# Tuning a nanobody against a bacterial sugar transporter

The target comes from the bacterial PTS system maltose and glucose-specific transporter subunit IICB, and may represent a single domain.

Target sequence: MPGAPGKSGYNVPAILEALGGADNIVSLDNCITRLRLSVKDMSLVNVQALKDNRAIGVVQLNQHNLQVVIGPQVQSVKDEMAGLMHTVQA

Starting nanobody sequence: DVQLVESGGGLVQAGGSLRLSCAASGFTSMGSSMYWGRQAPGKGREWVSGISSFGVDTAYASSVKGRFTISRDNAKNTLYLQMNNLKPEDTALYYCAKGPPGARANWPGLEDAYWGQGTQVTVSS

The predicted pose of the binder on its target:
Amino acid sequence: MPGAPGKSGYNVPAILEALGGADNIVSLDNCITRLRLSVKDMSLVNVQALKDNRAIGVVQLNQHNLQVVIGPQVQSVKDEMAGLMHTVQA
Amino acid sequence: DVQLVESGGGLVQAGGSLRLSCAASGFTSMGSSMYWGRQAPGKGREWVSGISSFGVDTAYASSVKGRFTISRDNAKNTLYLQMNNLKPEDTALYYCAKGPPGARANWPGLEDAYWGQGTQVTVSS
């Protein structure tokens, strides 16, 4: 089955896949409204897929760092992302 | 390195069902798309099905669509293929493979992928 919204109300599996999957993410945290990410390969980031999954905007800071504007639920989205990333690390 | 071990193959009569498993071993990540392929005797490898890293998308070869279902359980590092309504032409050695980062469920470049040892499926009439 395709991923479905979790406790945040966001389709976090789809957001992770739009970022190139867990293997593409080097670091993940957030500020008040934005996810802050480092990725291995920016060309794997699908900005349209992020927007299709309720990202308000995407700001690329350099070749490896980007921010995804989520809004007030960003802490919940980040926590769900971190949880799902742990399921594929072992 | 990822080690992939397929299981669940066997001899089954046409119309029957089998469920294949592919287990990743060690401290490796299944955080990418995963795939099933097959190779019948005397033939080249054929892509069968793929699933994205968290299961958002799935894809199937036209010859198996509607009969086979790919799934994954990332907590168990395991990929599955449920095969229903099996036909003699499904007889083959079935392999799983892990895609490169960002590969989609319908990625066709499996000829260069790392494959496991495979599990034999034999469908008799």

The site is largely helical, including target residues P13, L16, E17, A22 to N24, L44, L84 and V88, with loop residues such as G20 and G21. All structures and binding effects here are inferred by computation, not observed in experiments.

Each step mutates the parent sequence, meaning the best design so far. Numbering is sequential along each chain rather than by an antibody scheme.

## Step 1

What do M30->L in CDR1 and D112->Y in CDR3 do together?

Prediction: The pair is predicted to weaken binding. Neither the starting nanobody nor this variant can be placed reliably on the target, so contacts offer no explanation.

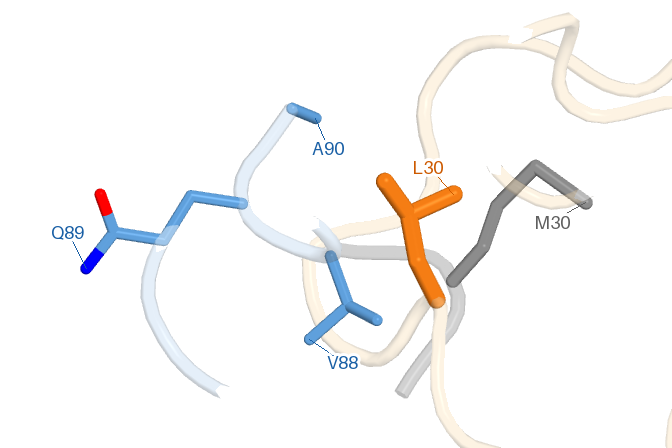
M30->L near target V88, Q89 and A90, with the old side chain gray, the new one orange and target residues blue. Only one of the repeated predictions is pictured each time, with dashes for its possible hydrogen bonds; the description keeps to bonds found in a majority of the models.

## Step 2

What follows from S53->Q in CDR2?

Prediction: Predicted binding is stronger, and this becomes the parent sequence. A defined pose emerges, with Q53 hydrogen-bonding to the backbone of target A22 and resting against target V88. Glutamine plausibly reaches a polar partner too distant for serine.

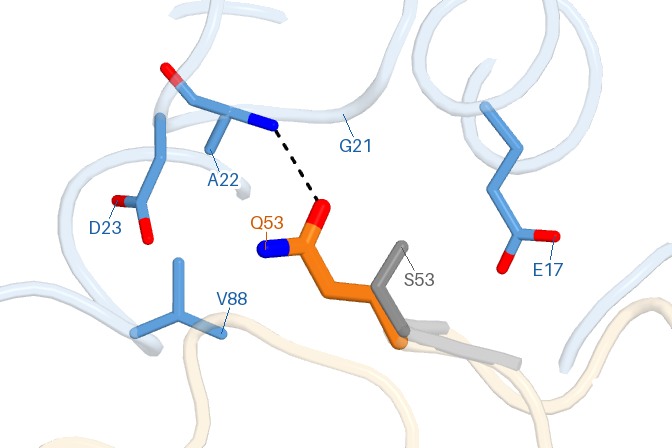
S53->Q near target G21, A22 and V88.

## Step 3

Does T28->K in CDR1 matter?

Prediction: Predicted binding is essentially unchanged, so the parent sequence stays. T28 has no lasting contact and lysine only grazes target A90, consistent with a peripheral position.

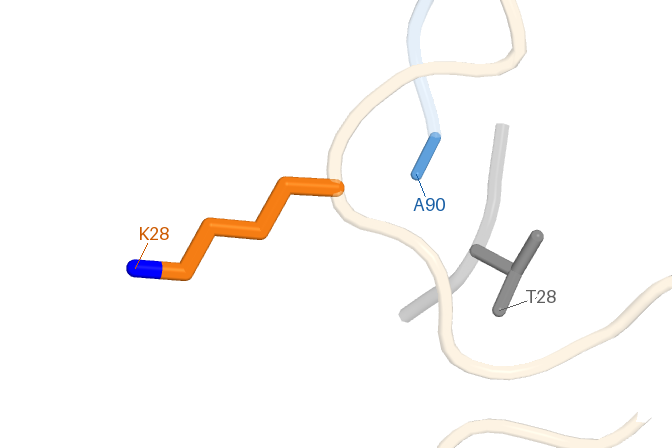
T28->K near target A90, with the old binder laid onto the new pose.

## Step 4

How does F54->Y in CDR2 fare?

Prediction: It is predicted to diminish binding. F54 nestles among target P13, L16, E17, L84 and V88, while its backbone hydrogen-bonds to E17. Tyrosine leaves the pose uncertain, perhaps because this mostly nonpolar patch cannot accommodate a hydroxyl.

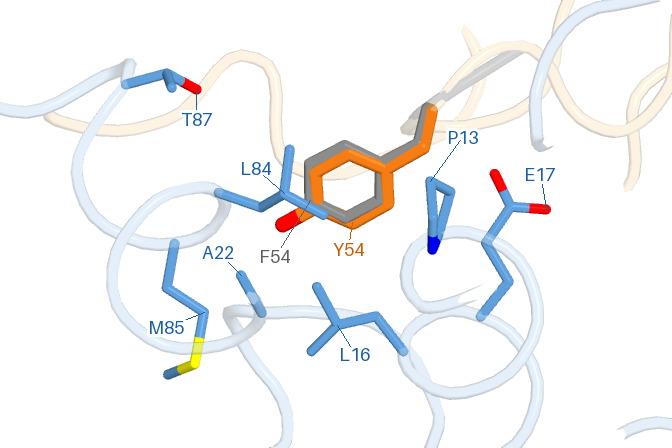
F54->Y near target P13, L16, E17 and L84.

## Step 5

What happens with G31->E in CDR1 and D57->P in CDR2?

Prediction: Predicted binding is much weaker, and no reliable pose remains. G31 lies beside target D23 and V88, where glutamate could bring repulsion or crowding. Proline removes a negative charge near target E17 but may distort the loop. Either mutation could be responsible.

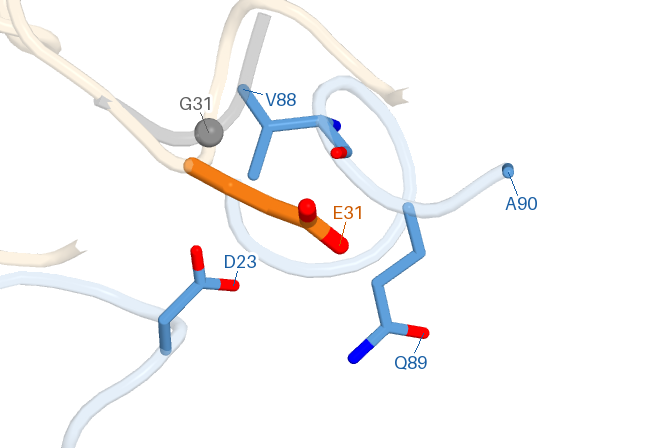
G31->E near target D23 and V88, overlaid on the earlier pose.

## Step 6

What if T28->K accompanies P101->I in CDR3?

Prediction: The combination is predicted to boost binding, and both are carried forward. P101 only brushes target L44, whereas isoleucine lies against target D23 and N24. K28 approaches the similarly charged target K40, and binder S29 loses its hydrogen bond to the backbone of target V88. Since T28->K alone changes little, the new packing at 101 is the likelier cause.

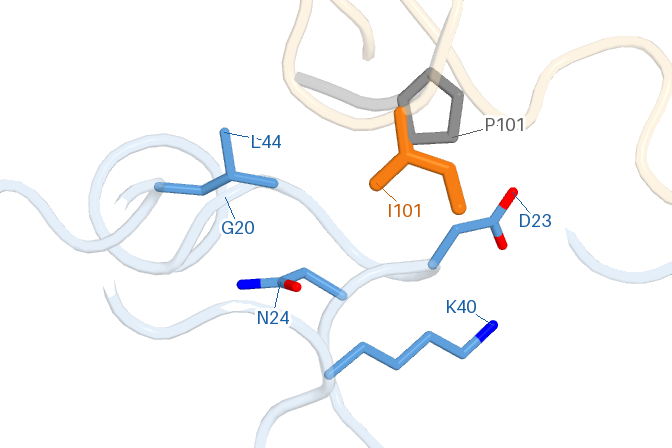
P101->I near target D23, N24 and L44.

## Step 7

What does F54->K do?

Prediction: It is predicted to weaken binding sharply. The ring that meets target P13, L16, L84 and V88 is gone, and the pose becomes unclear. Burying a charge there is probably costly.

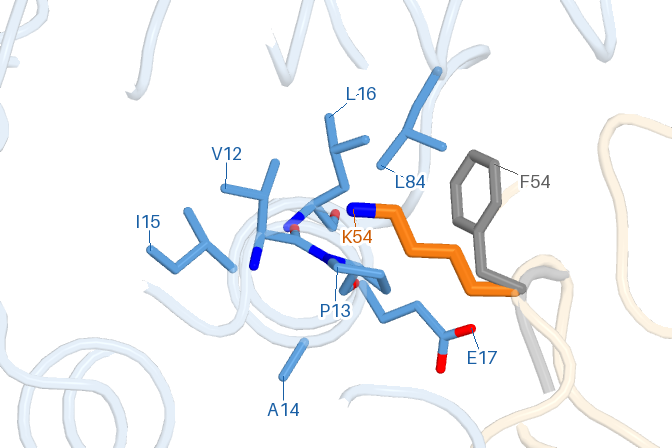
F54->K near target P13, L16 and L84, overlaid on the earlier pose.

## Step 8

How does F27->H in CDR1 compare with the parent sequence?

Prediction: Its predicted binding is weaker. F27 leans on target A90, while histidine keeps no persistent contact. The smaller, more polar ring seems less suited to alanine's nonpolar surface.

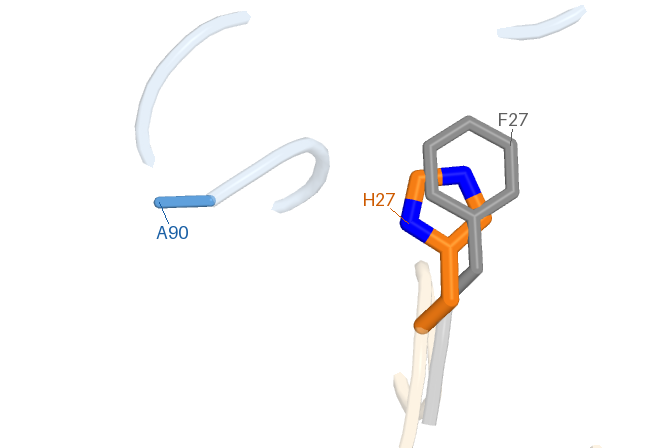
F27->H near target A90.

## Step 9

What is the effect of Q53->M?

Prediction: Methionine is predicted to diminish binding greatly, leaving no dependable pose. It resembles glutamine in length but lacks the amide, suggesting that hydrogen bonding to the backbone of target A22 matters more than bulk.

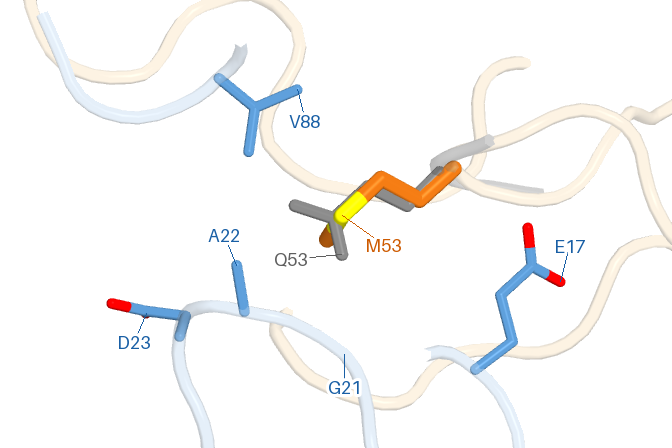
Q53->M near target G21, A22 and D23.

## Step 10

What is the effect of Q53->E?

Prediction: Glutamate is predicted to strengthen binding and enters the parent sequence. E53 keeps the bond to target A22, contacts target G21 and hydrogen-bonds through its own backbone to target E17. A carboxylate accepts hydrogen bonds well from backbone NH groups, which may explain its fit despite nearby acidic residues.

CDR1 also changes: S29 hydrogen-bonds to target D23 and the V88 backbone, M30 pairs backbone to backbone with V88, and K28 is no longer close to target K40.

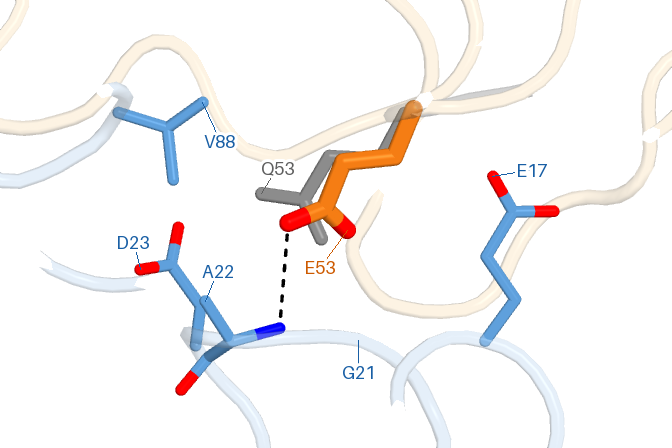
Q53->E near target E17, G21 and A22.

## Step 11

What results from S52->R with F54->W in CDR2?

Prediction: Predicted binding is far weaker, with no settled pose. Arginine replaces a small hydrogen-bond partner of target E17, and tryptophan enlarges the ring facing target P13 and L16. Crowding is plausible at either position, but their effects cannot be separated.

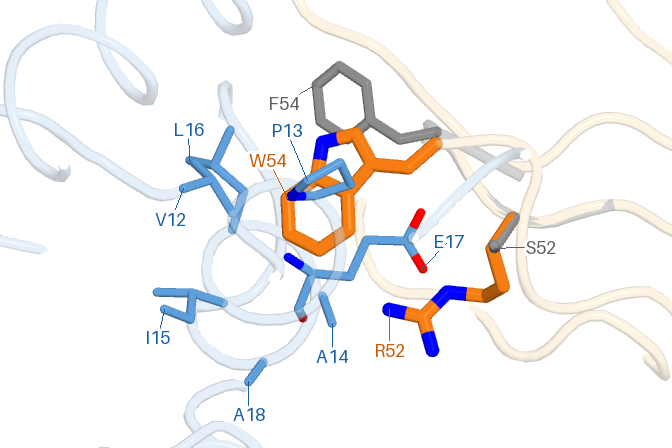
S52->R and F54->W near target P13, L16 and E17, overlaid on the earlier pose.

## Step 12

How do G55->A in CDR2 and G102->R in CDR3 fare?

Prediction: Together they are predicted to diminish binding markedly. Position 55 trades a glancing contact with target E17 for packing against target P2. G102 skims target G20 and L44, arginine skims only L44, and binder I101 loses target N24. The loops may need glycine's flexibility at one or both positions.

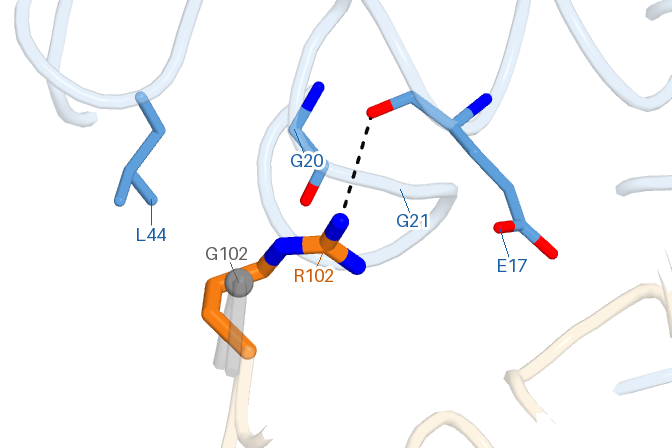
G102->R near target G20 and L44.

## Step 13

What do I101->L and A105->P in CDR3 change?

Prediction: They are predicted to boost binding, and both are kept. Leucine meets target D23, N24 and L44, as isoleucine does in the parent sequence, and position 105 has no stable contact either way. Binder G55 gains a backbone hydrogen bond to target E17. Leucine may fit better or proline may steady the loop; the contacts do not say which.

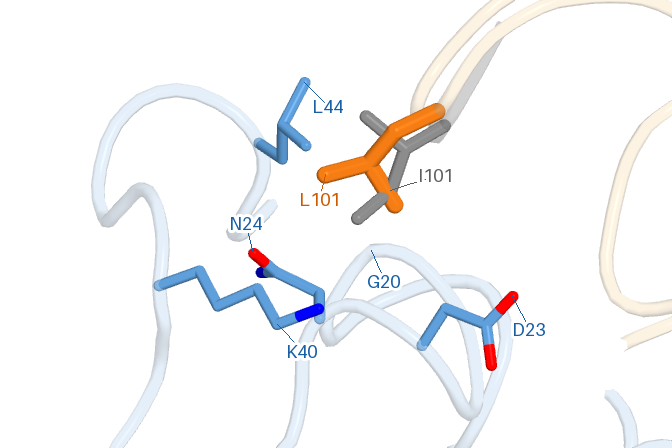
I101->L near target D23, N24 and L44.

## Step 14

What follows from S29->T in CDR1?

Prediction: Predicted binding is much weaker. Threonine retains the hydrogen bond to the backbone of target V88 and presses against V88 and Q89, but loses the bond to target D23. Binder M30 also loses its backbone pairing with V88, suggesting that the added methyl displaces the loop.

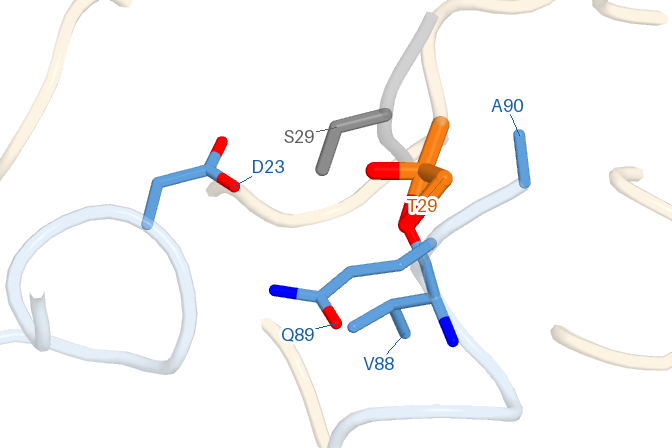
S29->T near target D23, V88 and Q89.

## Step 15

How does F54->R fare?

Prediction: Arginine is predicted to weaken binding severely, and the binder cannot be placed with confidence. As with lysine, a charged chain seems a poor substitute for the ring against target L16, L84 and V88.

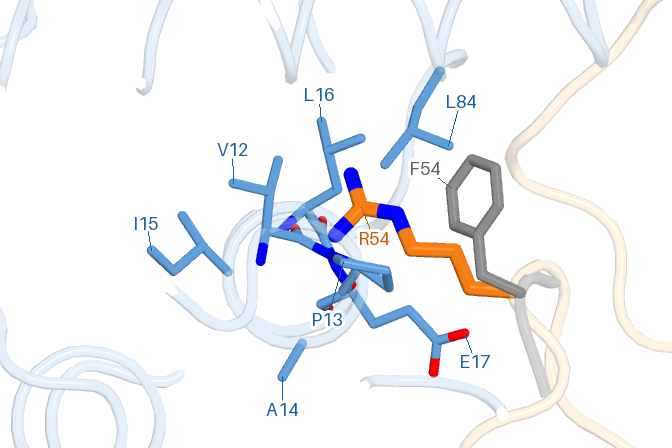
F54->R near target P13, L16 and L84, overlaid on the earlier pose.

## Step 16

What does V56->F in CDR2 do?

Prediction: It is predicted to diminish binding substantially. Valine sits against target P13, A14 and E17, whereas phenylalanine yields no trustworthy pose. The ring is probably too large to lie against this helix.

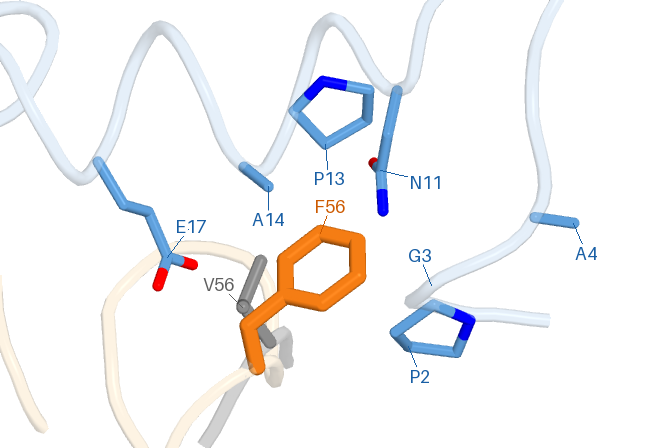
V56->F near target P13, A14 and E17.

## Step 17

What happens with S29->W?

Prediction: Predicted binding is far weaker. Tryptophan rests on target V88, and binder E53 gains packing against target A22, but serine's hydrogen bonds to target D23 and V88 disappear. As with threonine, added packing apparently cannot repay lost polar contacts.

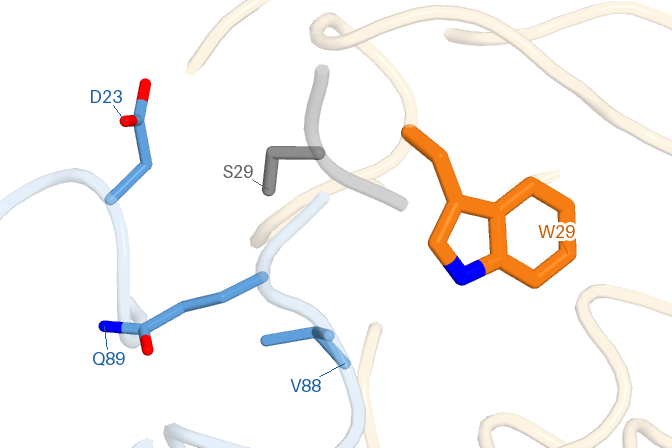
S29->W near target D23, V88 and Q89.

## Step 18

What is the effect of S52->N?

Prediction: Asparagine is predicted to weaken binding greatly. S52 hydrogen-bonds to target E17, and its replacement leaves the pose unresolved. Asparagine is also polar, so serine's size and geometry probably matter.

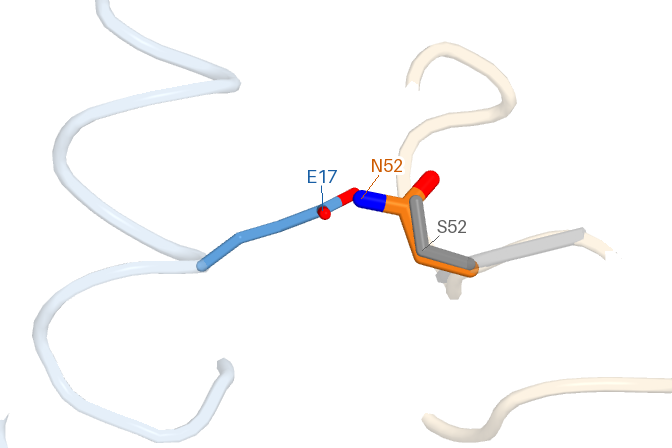
S52->N near target E17, overlaid on the earlier pose.

## Step 19

How does M30->V in CDR1 fare?

Prediction: Predicted binding is weaker. Valine preserves the backbone pairing with target V88 and adds packing there, so the contacts do not account for the decline.

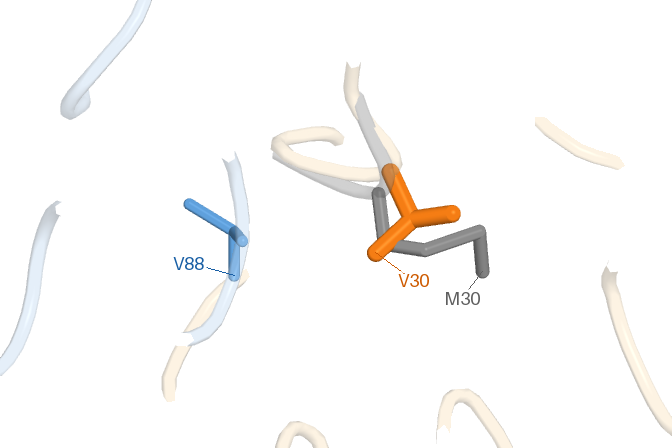
M30->V near target V88.

## What this target wants

The best design comes from step 13 and carries T28->K, S53->E, P101->L and A105->P. Its modelled interface is confident, and its predicted binding is far stronger than the starting nanobody's.

Final sequence: DVQLVESGGGLVQAGGSLRLSCAASGFKSMGSSMYWGRQAPGKGREWVSGISEFGVDTAYASSVKGRFTISRDNAKNTLYLQMNNLKPEDTALYYCAKGPLGARPNWPGLEDAYWGQGTQVTVSS

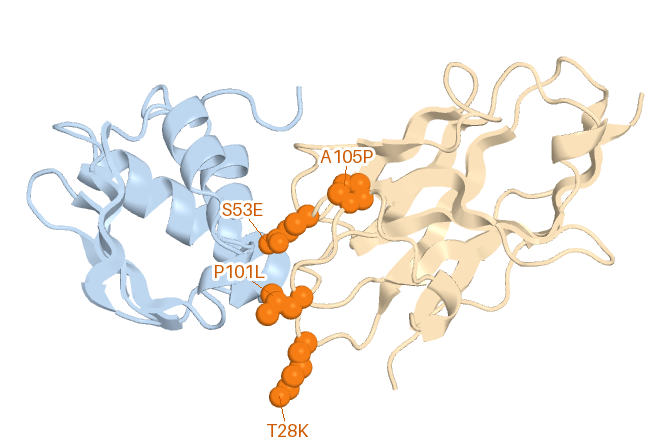
The final complex, with the target pale blue, the binder pale orange and side chains that differ from the start as orange spheres.

The predictions favor an interface centered on CDR2. Binder F54 supplies a plain aromatic ring for target P13, L16, L84 and V88, with compact V56 alongside. Small, polar S52 and the backbones of F54 and G55 hydrogen-bond to target E17. Position 53 favors a side chain that can hydrogen-bond to the backbone of target A22, with glutamate the best of those tried.

In CDR1, the predictions favor serine at 29 to bridge target D23 and V88, methionine over valine at 30, whose backbone pairs with V88, and phenylalanine over histidine at 27. Framework N74 also touches target V88. In CDR3, they favor a branched hydrophobic residue at 101, against target D23, N24 and L44.

The predictions argue against charge or a hydroxyl at binder position 54, methionine at 53, and larger side chains at 29, 52 and 56.